Interviewer: The target is a GIY-YIG nuclease family protein from a Bacteroidia bacterium.

Target sequence: MGWLYILYSKKADRFYIGSTAYPVEQRLRKHLTNHRGYTSRFKDWVIAYKELYGTYNEARKREMELKRSKDR

Starting antibody Fv, each chain numbered sequentially: VH: DVQLVESGGGLVQPGGSLRLSCTVSGISLSSFSTTWVRQAPGKGLEYIGYINTAGRTQYADSVKGRFTISKDTSKNTVYLQMNSLRAEDTAVYYCARSDIFQQGLDLWGQGTLVTVSS VL: DIQMTQSPSTLSASVGDRVTITCQSSQNTDGYNFLSWYQQKPGKAPKLLIYWADRLQSGVPSRFSGSGSGTEFTLTISSLQPDDFATYYCAGGYSVNSLTFGQGTKLEIK

Computed backbone of the complex, before any changes:
Amino acid sequence: MGWLYILYSKKADRFYIGSTAYPVEQRLRKHLTNHRGYTSRFKDWVIAYKELYGTYNEARKREMELKRSKDR
Amino acid sequence: DVQLVESGGGLVQPGGSLRLSCTVSGISLSSFSTTWVRQAPGKGLEYIGYINTAGRTQYADSVKGRFTISKDTSKNTVYLQMNSLRAEDTAVYYCARSDIFQQGLDLWGQGTLVTVSS
Amino acid sequence: DIQMTQSPSTLSASVGDRVTITCQSSQNTDGYNFLSWYQQKPGKAPKLLIYWADRLQSGVPSRFSGSGSGTEFTLTISSLQPDDFATYYCAGGYSVNSLTFGQGTKLEIK
């Protein structure tokens, strides 16, 4: 199983797109505690969207599609 | 200008089938998810289902197993195949653009009426 | 399943009034501020007004505002205009891909 997820920070007014084989809430905690990651600069990240896929590779494929379609 | 236009509505008998189309212009269907929403006469809005840019679908329980959403990106068109129609499926059917970043249905078609009656 | 309950079902008000419509969800989930508000006039498709509970959609007049979190959300029109006669719907869920609409609130002029 795999999850596609989107985080949003109101302070940054930015989205972060990711994928994980683990619960998205667990992955969010790692984002908030990671000193070197883009998401660690703000502590108000929330899960804006999550979607379950049959495999991690399917979720990662979707992540890459969304990152390529970045015009907003 | 970006537009969604529904078509294919009409009168059909209970137990029958009908296919609706949602033709998108001004933007590629490959960049957005499409959601179907219906509204029975004099009633509120009801979510039906969606198809995302990768072709993954989900459906409301009221239509699961009877309705199928598909798309043809070469025609920039989303389809709603409705089978085993019932009187309670009588409604105006809308397609709408889903935006998972904004979490809203920010562009809607004009709707197409489906009437299921003996 | 998440249920969305709007109140009131019908509201009569005069031009210039401040109008508030509420939407209550049956469940409180993390990040539930995804709630959106729609305006629908007779014979027309719905129009998105507010997303993320309090963000104004482009082209929507600033007299519209949204607020709330958790299980209770409001749509406010600060000074009602004739063009605001319509039925209003909230919609929420865990994502835009799994929405539930409220039953609607019909706003009528007195």

Designer: All structures here are modelled, and every effect on binding is an estimate that no experiment has tested.

Interviewer: The first design changes VH asparagine 52 to glutamate and VH phenylalanine 101 to methionine. The asparagine, in CDR-H2, grazes target Glu51, Tyr53 and Arg62; the phenylalanine, in CDR-H3, rests on target Ile6, Phe15 and Ile17. Is the pair predicted to harm or help?

Designer: Harm, so the start remains the running best. The model cannot place this variant reliably. Losing a ring from a hydrophobic patch could hurt, as could putting an acid near target Glu51.

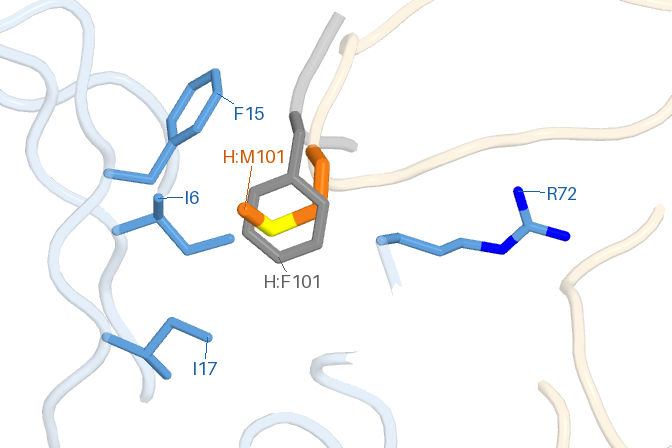
VH phenylalanine 101 to methionine by target Ile6, Phe15 and Ile17, with the old side chain gray, the new orange and target residues blue. The close-ups each come from a single predicted structure, whose polar contacts are dashed; the text counts only contacts that most of the models share.

Interviewer: Take VL glycine 31 to arginine, in CDR-L1, where the glycine just brushes target Ile47. Is this variant expected to bind worse?

Designer: No, about equally, and it is not kept. The arginine skims target Ile47 through Lys50 without a firm contact, which may explain the indifference.

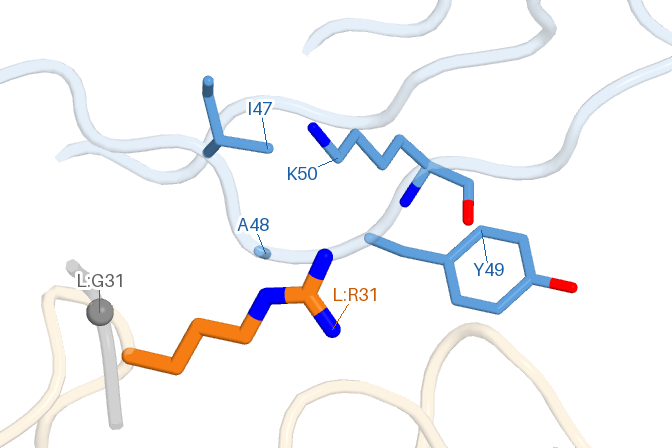
VL glycine 31 to arginine beside target Ile47, Ala48, Tyr49 and Lys50.

Interviewer: What about VH asparagine 52 to tyrosine with VH alanine 54 to tyrosine? Both old residues touch lightly, the alanine at target Arg62 and Glu65. Are they tolerated without loss of predicted affinity?

Designer: Yes, with affinity unchanged, so the start stays. Both rings lie against target Glu51, and VH Tyr54 also meets target Tyr53. But the binder shifts, losing contacts that include VH Tyr50's hydrogen bond to target Glu51. Gains and losses may cancel.

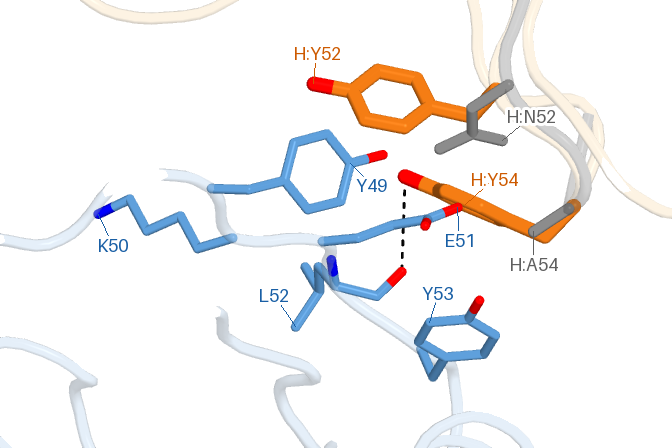
VH asparagine 52 to tyrosine and alanine 54 to tyrosine near target Glu51 and Tyr53, with the old binder superimposed on the new pose.

Interviewer: Now VH threonine 53 to aspartate and VH alanine 54 to tryptophan. The threonine hydrogen-bonds to Arg62 on a target helix, which the alanine grazes. Which way, if any, does predicted binding move?

Designer: It stays put, and neither is adopted. The modelled placement is too uncertain to say whether the aspartate pairs with that arginine.

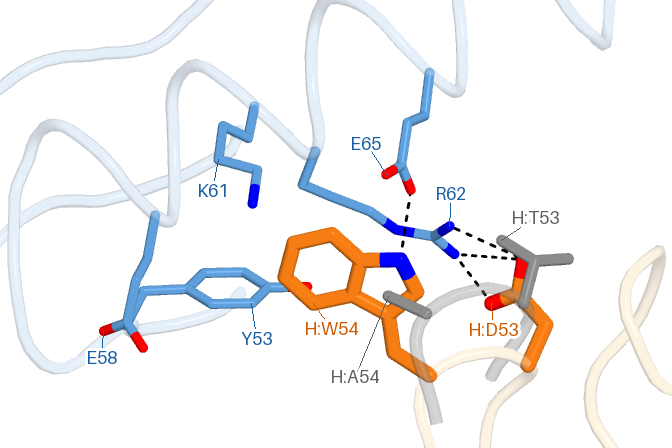
VH threonine 53 to aspartate and alanine 54 to tryptophan near target Tyr53, Arg62 and Glu65.

Interviewer: Is VH phenylalanine 101 to glycine, alone, harmful or helpful in the model? That removes the ring lying on target Ile6, Phe15 and Ile17.

Designer: Harmful, and it is dropped. No dependable pose emerges, but this single swap shows that the phenylalanine matters to the prediction. Presumably it buries those greasy strand residues, while glycine leaves them uncovered and loosens the loop.

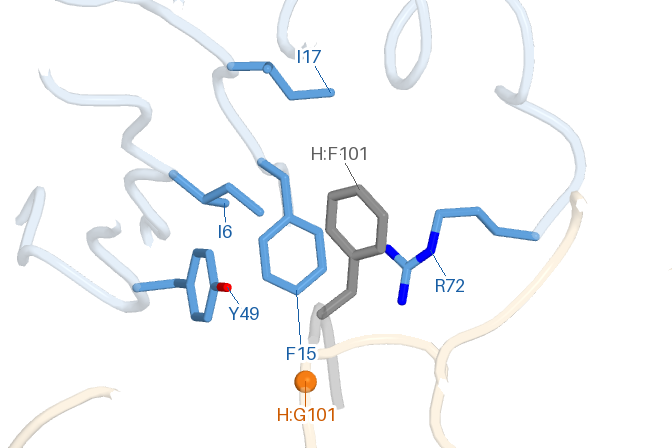
VH phenylalanine 101 to glycine by target Ile6, Phe15 and Ile17, with the variant overlaid on the earlier pose.

Interviewer: Suppose VH asparagine 52 to tyrosine comes with VL glycine 31 to arginine, replacing the faint contacts around target Glu51 and Ile47. Is predicted binding worse?

Designer: No, better, and this becomes the running best. The binder shifts, VH Tyr52 settles on target Tyr49 and Glu51, and VL Arg31 meets target Leu28 and hydrogen-bonds to Ile47, backbone to backbone. VH Ala54 gains packing on target Tyr53, though VH Tyr50 loses its hydrogen bond. Neither swap helped in its earlier setting, so the gain may depend on the combination.

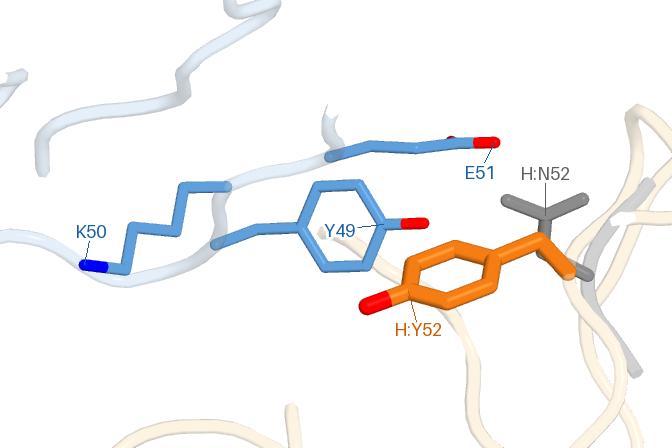
VH asparagine 52 to tyrosine by target Tyr49, Lys50 and Glu51, with the old binder superimposed on the new pose.

Interviewer: Next are VH alanine 54 to valine and VL aspartate 54 to serine. The alanine sits against target Tyr53, and the aspartate, in CDR-L2, forms a salt bridge with target Lys10. Does predicted affinity survive?

Designer: No, affinity is lost, and both are discarded. Valine keeps the tyrosine contact, but the uncharged serine hardly reaches the lysine. The missing salt bridge is the likelier cause, though it is not isolated.

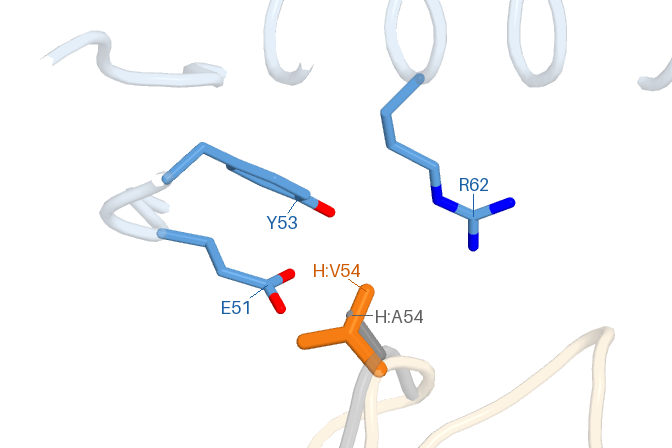
VH alanine 54 to valine near target Glu51, Tyr53 and Arg62.

Interviewer: Consider VH arginine 56 to glutamate with VH phenylalanine 101 to glutamine. The arginine lies on target Leu52 and hydrogen-bonds to its backbone; the ring covers its usual patch plus target Lys70. Where does predicted binding go?

Designer: Steeply downward, so the running best stands. There is no trustworthy pose. A polar amide probably suits the hydrophobic patch poorly, and the charge reversal near target Glu51 may add to the cost.

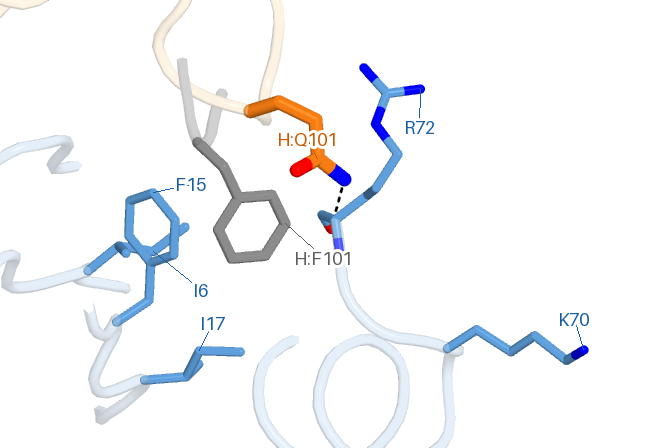
VH phenylalanine 101 to glutamine by target Ile6, Phe15, Ile17 and Lys70.

Interviewer: In CDR-H1, VH serine 33 to proline replaces a residue that scarcely meets target Tyr49. Is that expected to harm or help the complex?

Designer: Help, and it joins the running best. The proline packs against target Tyr49, and VH Ser31 gains a hydrogen bond through its backbone to target Arg62. Proline's nonpolar ring suits an aromatic partner, and its rigidity may steady the loop.

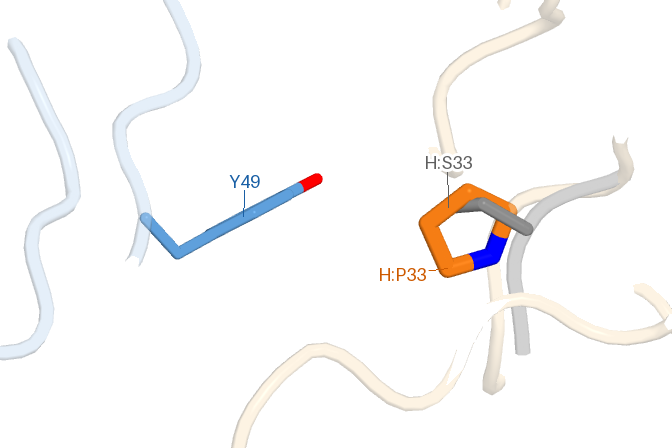
VH serine 33 to proline beside target Tyr49.

Interviewer: Then come VH tyrosine 50 to phenylalanine and VL valine 96 to isoleucine. The tyrosine now only brushes target Tyr49, and the valine, in CDR-L3, rests on target Ala48. Does the model expect weaker binding?

Designer: No, stronger, and both are carried forward. The phenylalanine still just brushes target Tyr49, while the longer isoleucine packs against it. That added cover may help, as may shedding a hydroxyl that had lost its target partner; the credit cannot be divided.

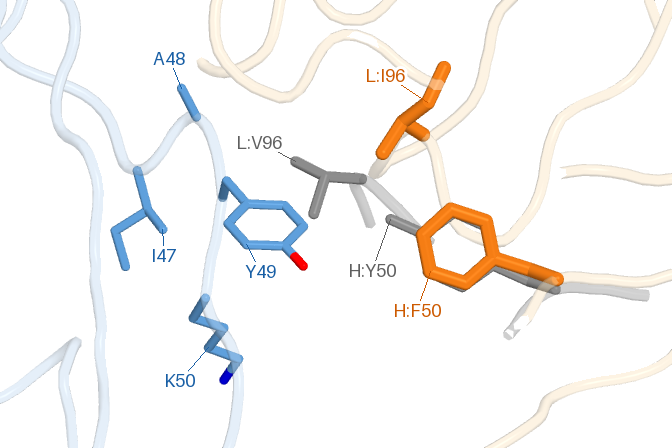
VH tyrosine 50 to phenylalanine and VL valine 96 to isoleucine near target Ala48 and Tyr49.

Interviewer: How about VH threonine 53 to methionine with VH arginine 56 to glycine? By now the threonine only skims target Glu51, Tyr53 and Arg62, and the arginine target Leu52. Are these tolerated in the prediction?

Designer: Yes, with affinity unchanged; neither is kept. Methionine lies against target Glu51 and Arg62, and its backbone hydrogen-bonds to Glu51. Glycine makes no lasting contact, and VH Ser31 loses its hydrogen bond. The long arginine appears dispensable in this setting.

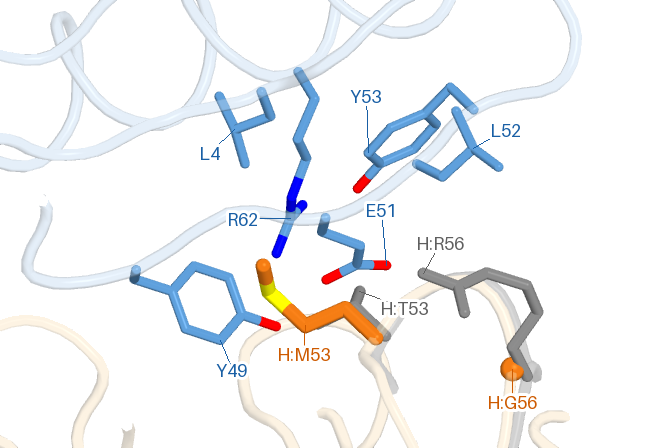
VH threonine 53 to methionine and arginine 56 to glycine near target Glu51, Leu52, Tyr53 and Arg62.

Interviewer: Take VH serine 30 to glycine and VH proline 33 to alanine. The serine grazes target Arg62, and the proline sits on target Tyr49. In what direction, if any, would modelled binding move?

Designer: Downward, so both are rejected. Glycine grazes the arginine as before, but alanine loses hold of the tyrosine, and VH Ile100 leaves target Leu66. That fits the earlier gain from proline, although glycine's flexibility could also contribute.

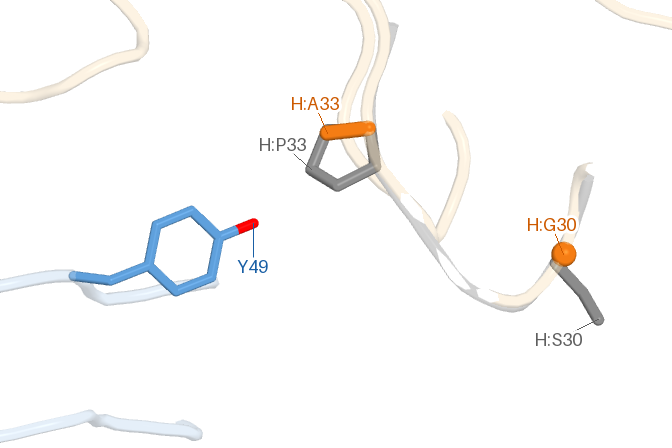
VH serine 30 to glycine and proline 33 to alanine, shown with target Tyr49.

Interviewer: Now VH phenylalanine 101 to histidine, over the hydrophobic patch, and VL arginine 55 to phenylalanine. That CDR-L2 arginine hydrogen-bonds to target Tyr8 and forms a salt bridge with target Asp13. Harmful or helpful, as predicted?

Designer: Very harmful, and neither stays. Histidine keeps target Ile6 and Phe15 and reaches Arg72, but loses Ile17 and Lys70. VL Phe55 lies against the arginine's partners without replacing either polar bond. Both sites probably suffer from mismatched chemistry.

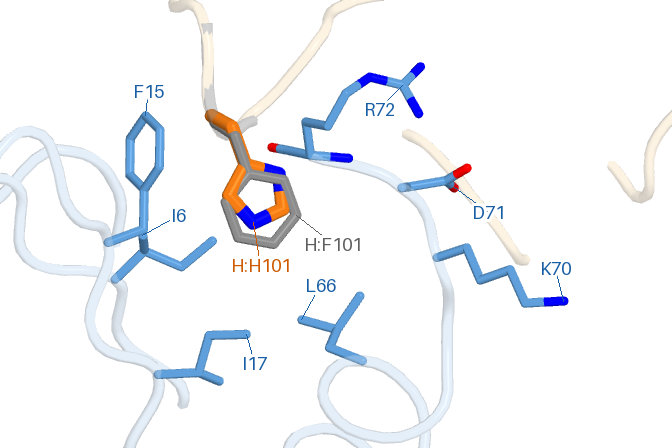
VH phenylalanine 101 to histidine among target Ile6, Phe15, Ile17, Lys70 and Arg72.

Interviewer: Another design has VH threonine 53 to arginine and VH alanine 54 to leucine. The threonine touches little; the alanine packs against target Tyr53, its backbone hydrogen-bonding to target Glu51. Is it expected to bind worse?

Designer: No, about equally, leaving the running best unchanged. The arginine hydrogen-bonds to target Tyr53 but brings its positive charge close to target Arg62. Leucine keeps the packing without the backbone bond. These effects may offset each other.

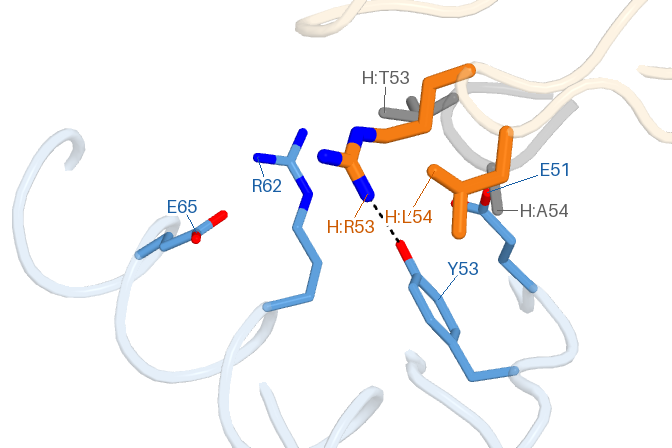
VH threonine 53 to arginine and alanine 54 to leucine near target Glu51, Tyr53 and Arg62.

Interviewer: What of VH tyrosine 52 to aspartate with VL arginine 31 to glycine? The tyrosine spans target Tyr49 and Glu51, while the arginine now just grazes target Val46. Is predicted affinity preserved?

Designer: No, it falls, and the pair is dropped. Glycine keeps the faint contact, but aspartate abandons target Tyr49 and sets its negative charge beside Glu51. Lost packing and repulsion are the likely costs.

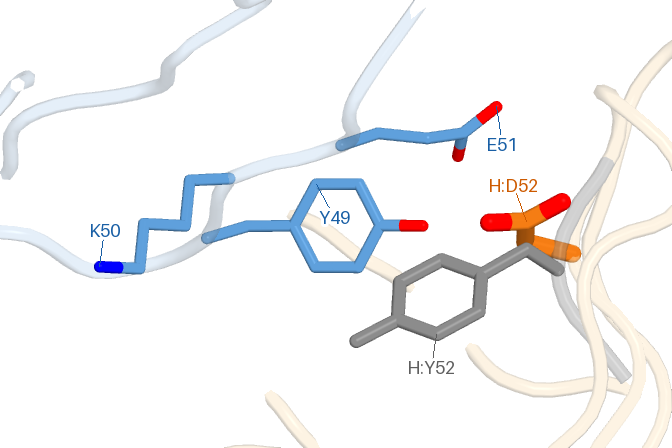
VH tyrosine 52 to aspartate by target Tyr49, Lys50 and Glu51.

Interviewer: Suppose VH tyrosine 52 to asparagine removes that same ring, alongside VH serine 31 to glutamine, where the backbone bonds to target Arg62. Which way does the binding prediction go?

Designer: Downward, so these are set aside. Glutamine preserves the backbone bond, and asparagine touches target Glu51 but no longer packs on Tyr49. Since a neutral replacement also accompanies a loss, the ring itself probably matters.

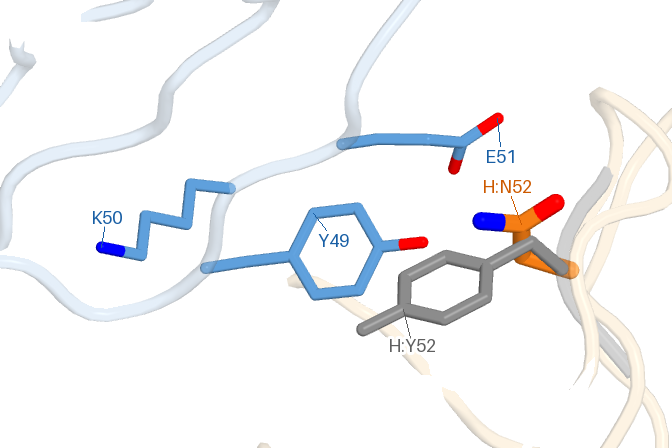
VH tyrosine 52 to asparagine by target Tyr49, Lys50 and Glu51.

Interviewer: Consider VH phenylalanine 101 to isoleucine, at the hydrophobic patch, with VL arginine 55 to valine, at target Tyr8 and Asp13. Does the model find this harmful or helpful?

Designer: Strongly harmful, and it is not adopted. Isoleucine keeps target Ile6, Phe15 and Ile17 but misses Lys70. Valine finds no stable contact, and VL Asp54 also loses target Lys10. Losing both salt bridges could explain much of the drop, though isoleucine may share the blame.

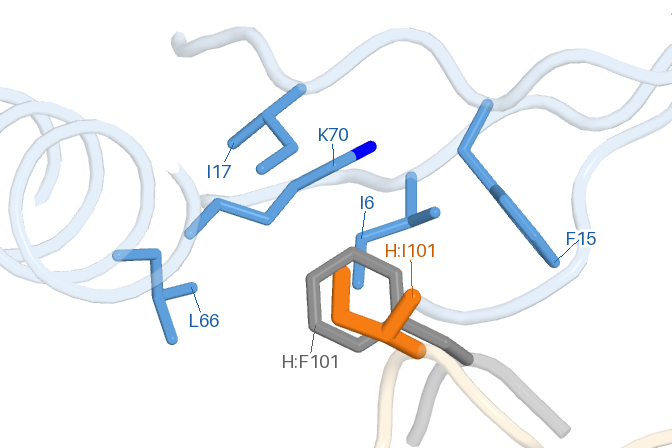
VH phenylalanine 101 to isoleucine among target Ile6, Phe15, Ile17, Leu66 and Lys70.

Interviewer: Which design is best overall?

Designer: The one carrying VH Pro33, Phe50 and Tyr52 with VL Arg31 and Ile96. It is predicted to bind far better than the start, with moderate confidence in the modelled interface.

Its sequence: VH: DVQLVESGGGLVQPGGSLRLSCTVSGISLSSFPTTWVRQAPGKGLEYIGFIYTAGRTQYADSVKGRFTISKDTSKNTVYLQMNSLRAEDTAVYYCARSDIFQQGLDLWGQGTLVTVSS VL: DIQMTQSPSTLSASVGDRVTITCQSSQNTDRYNFLSWYQQKPGKAPKLLIYWADRLQSGVPSRFSGSGSGTEFTLTISSLQPDDFATYYCAGGYSINSLTFGQGTKLEIK

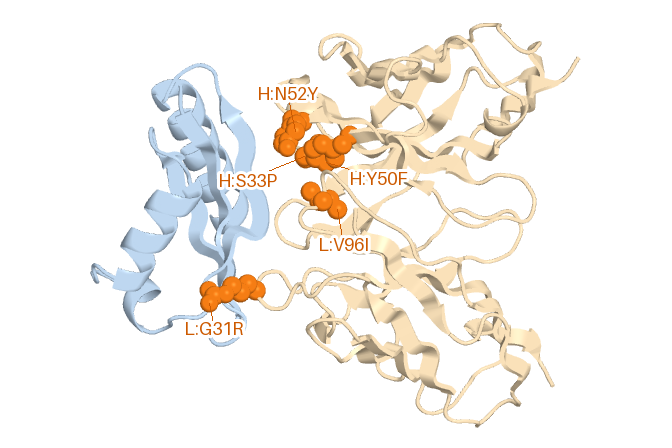
The whole final complex, with the target pale blue, the binder pale orange and side chains that differ from the start as orange spheres.

Interviewer: So what does this target want from a binder?

Designer: The predictions favor hydrophobic cover on its strands, flanked by matched charges. VH Phe101 covers target Ile6, Phe15 and Ile17, beside VH Ile100 on target Ile6, Tyr49 and Leu66. Target Tyr49 appears to reward rings and nonpolar side chains: VH Pro33, VH Tyr52 and VL Ile96. VL Trp52 and VH Gln103 hold the region around target Ala48.

On the flank, the predictions favor an acid at VL 54 for target Lys10 and arginine at VL 55 for target Tyr8 and Asp13, though these were only changed alongside other swaps. VH 53, 54 and 56 look more forgiving, and extra bulk at the first two brings no predicted gain. Avoid replacing VH Phe101, shrinking VH Pro33 or Tyr52, putting an acid against target Glu51, or breaking the CDR-L2 salt bridges.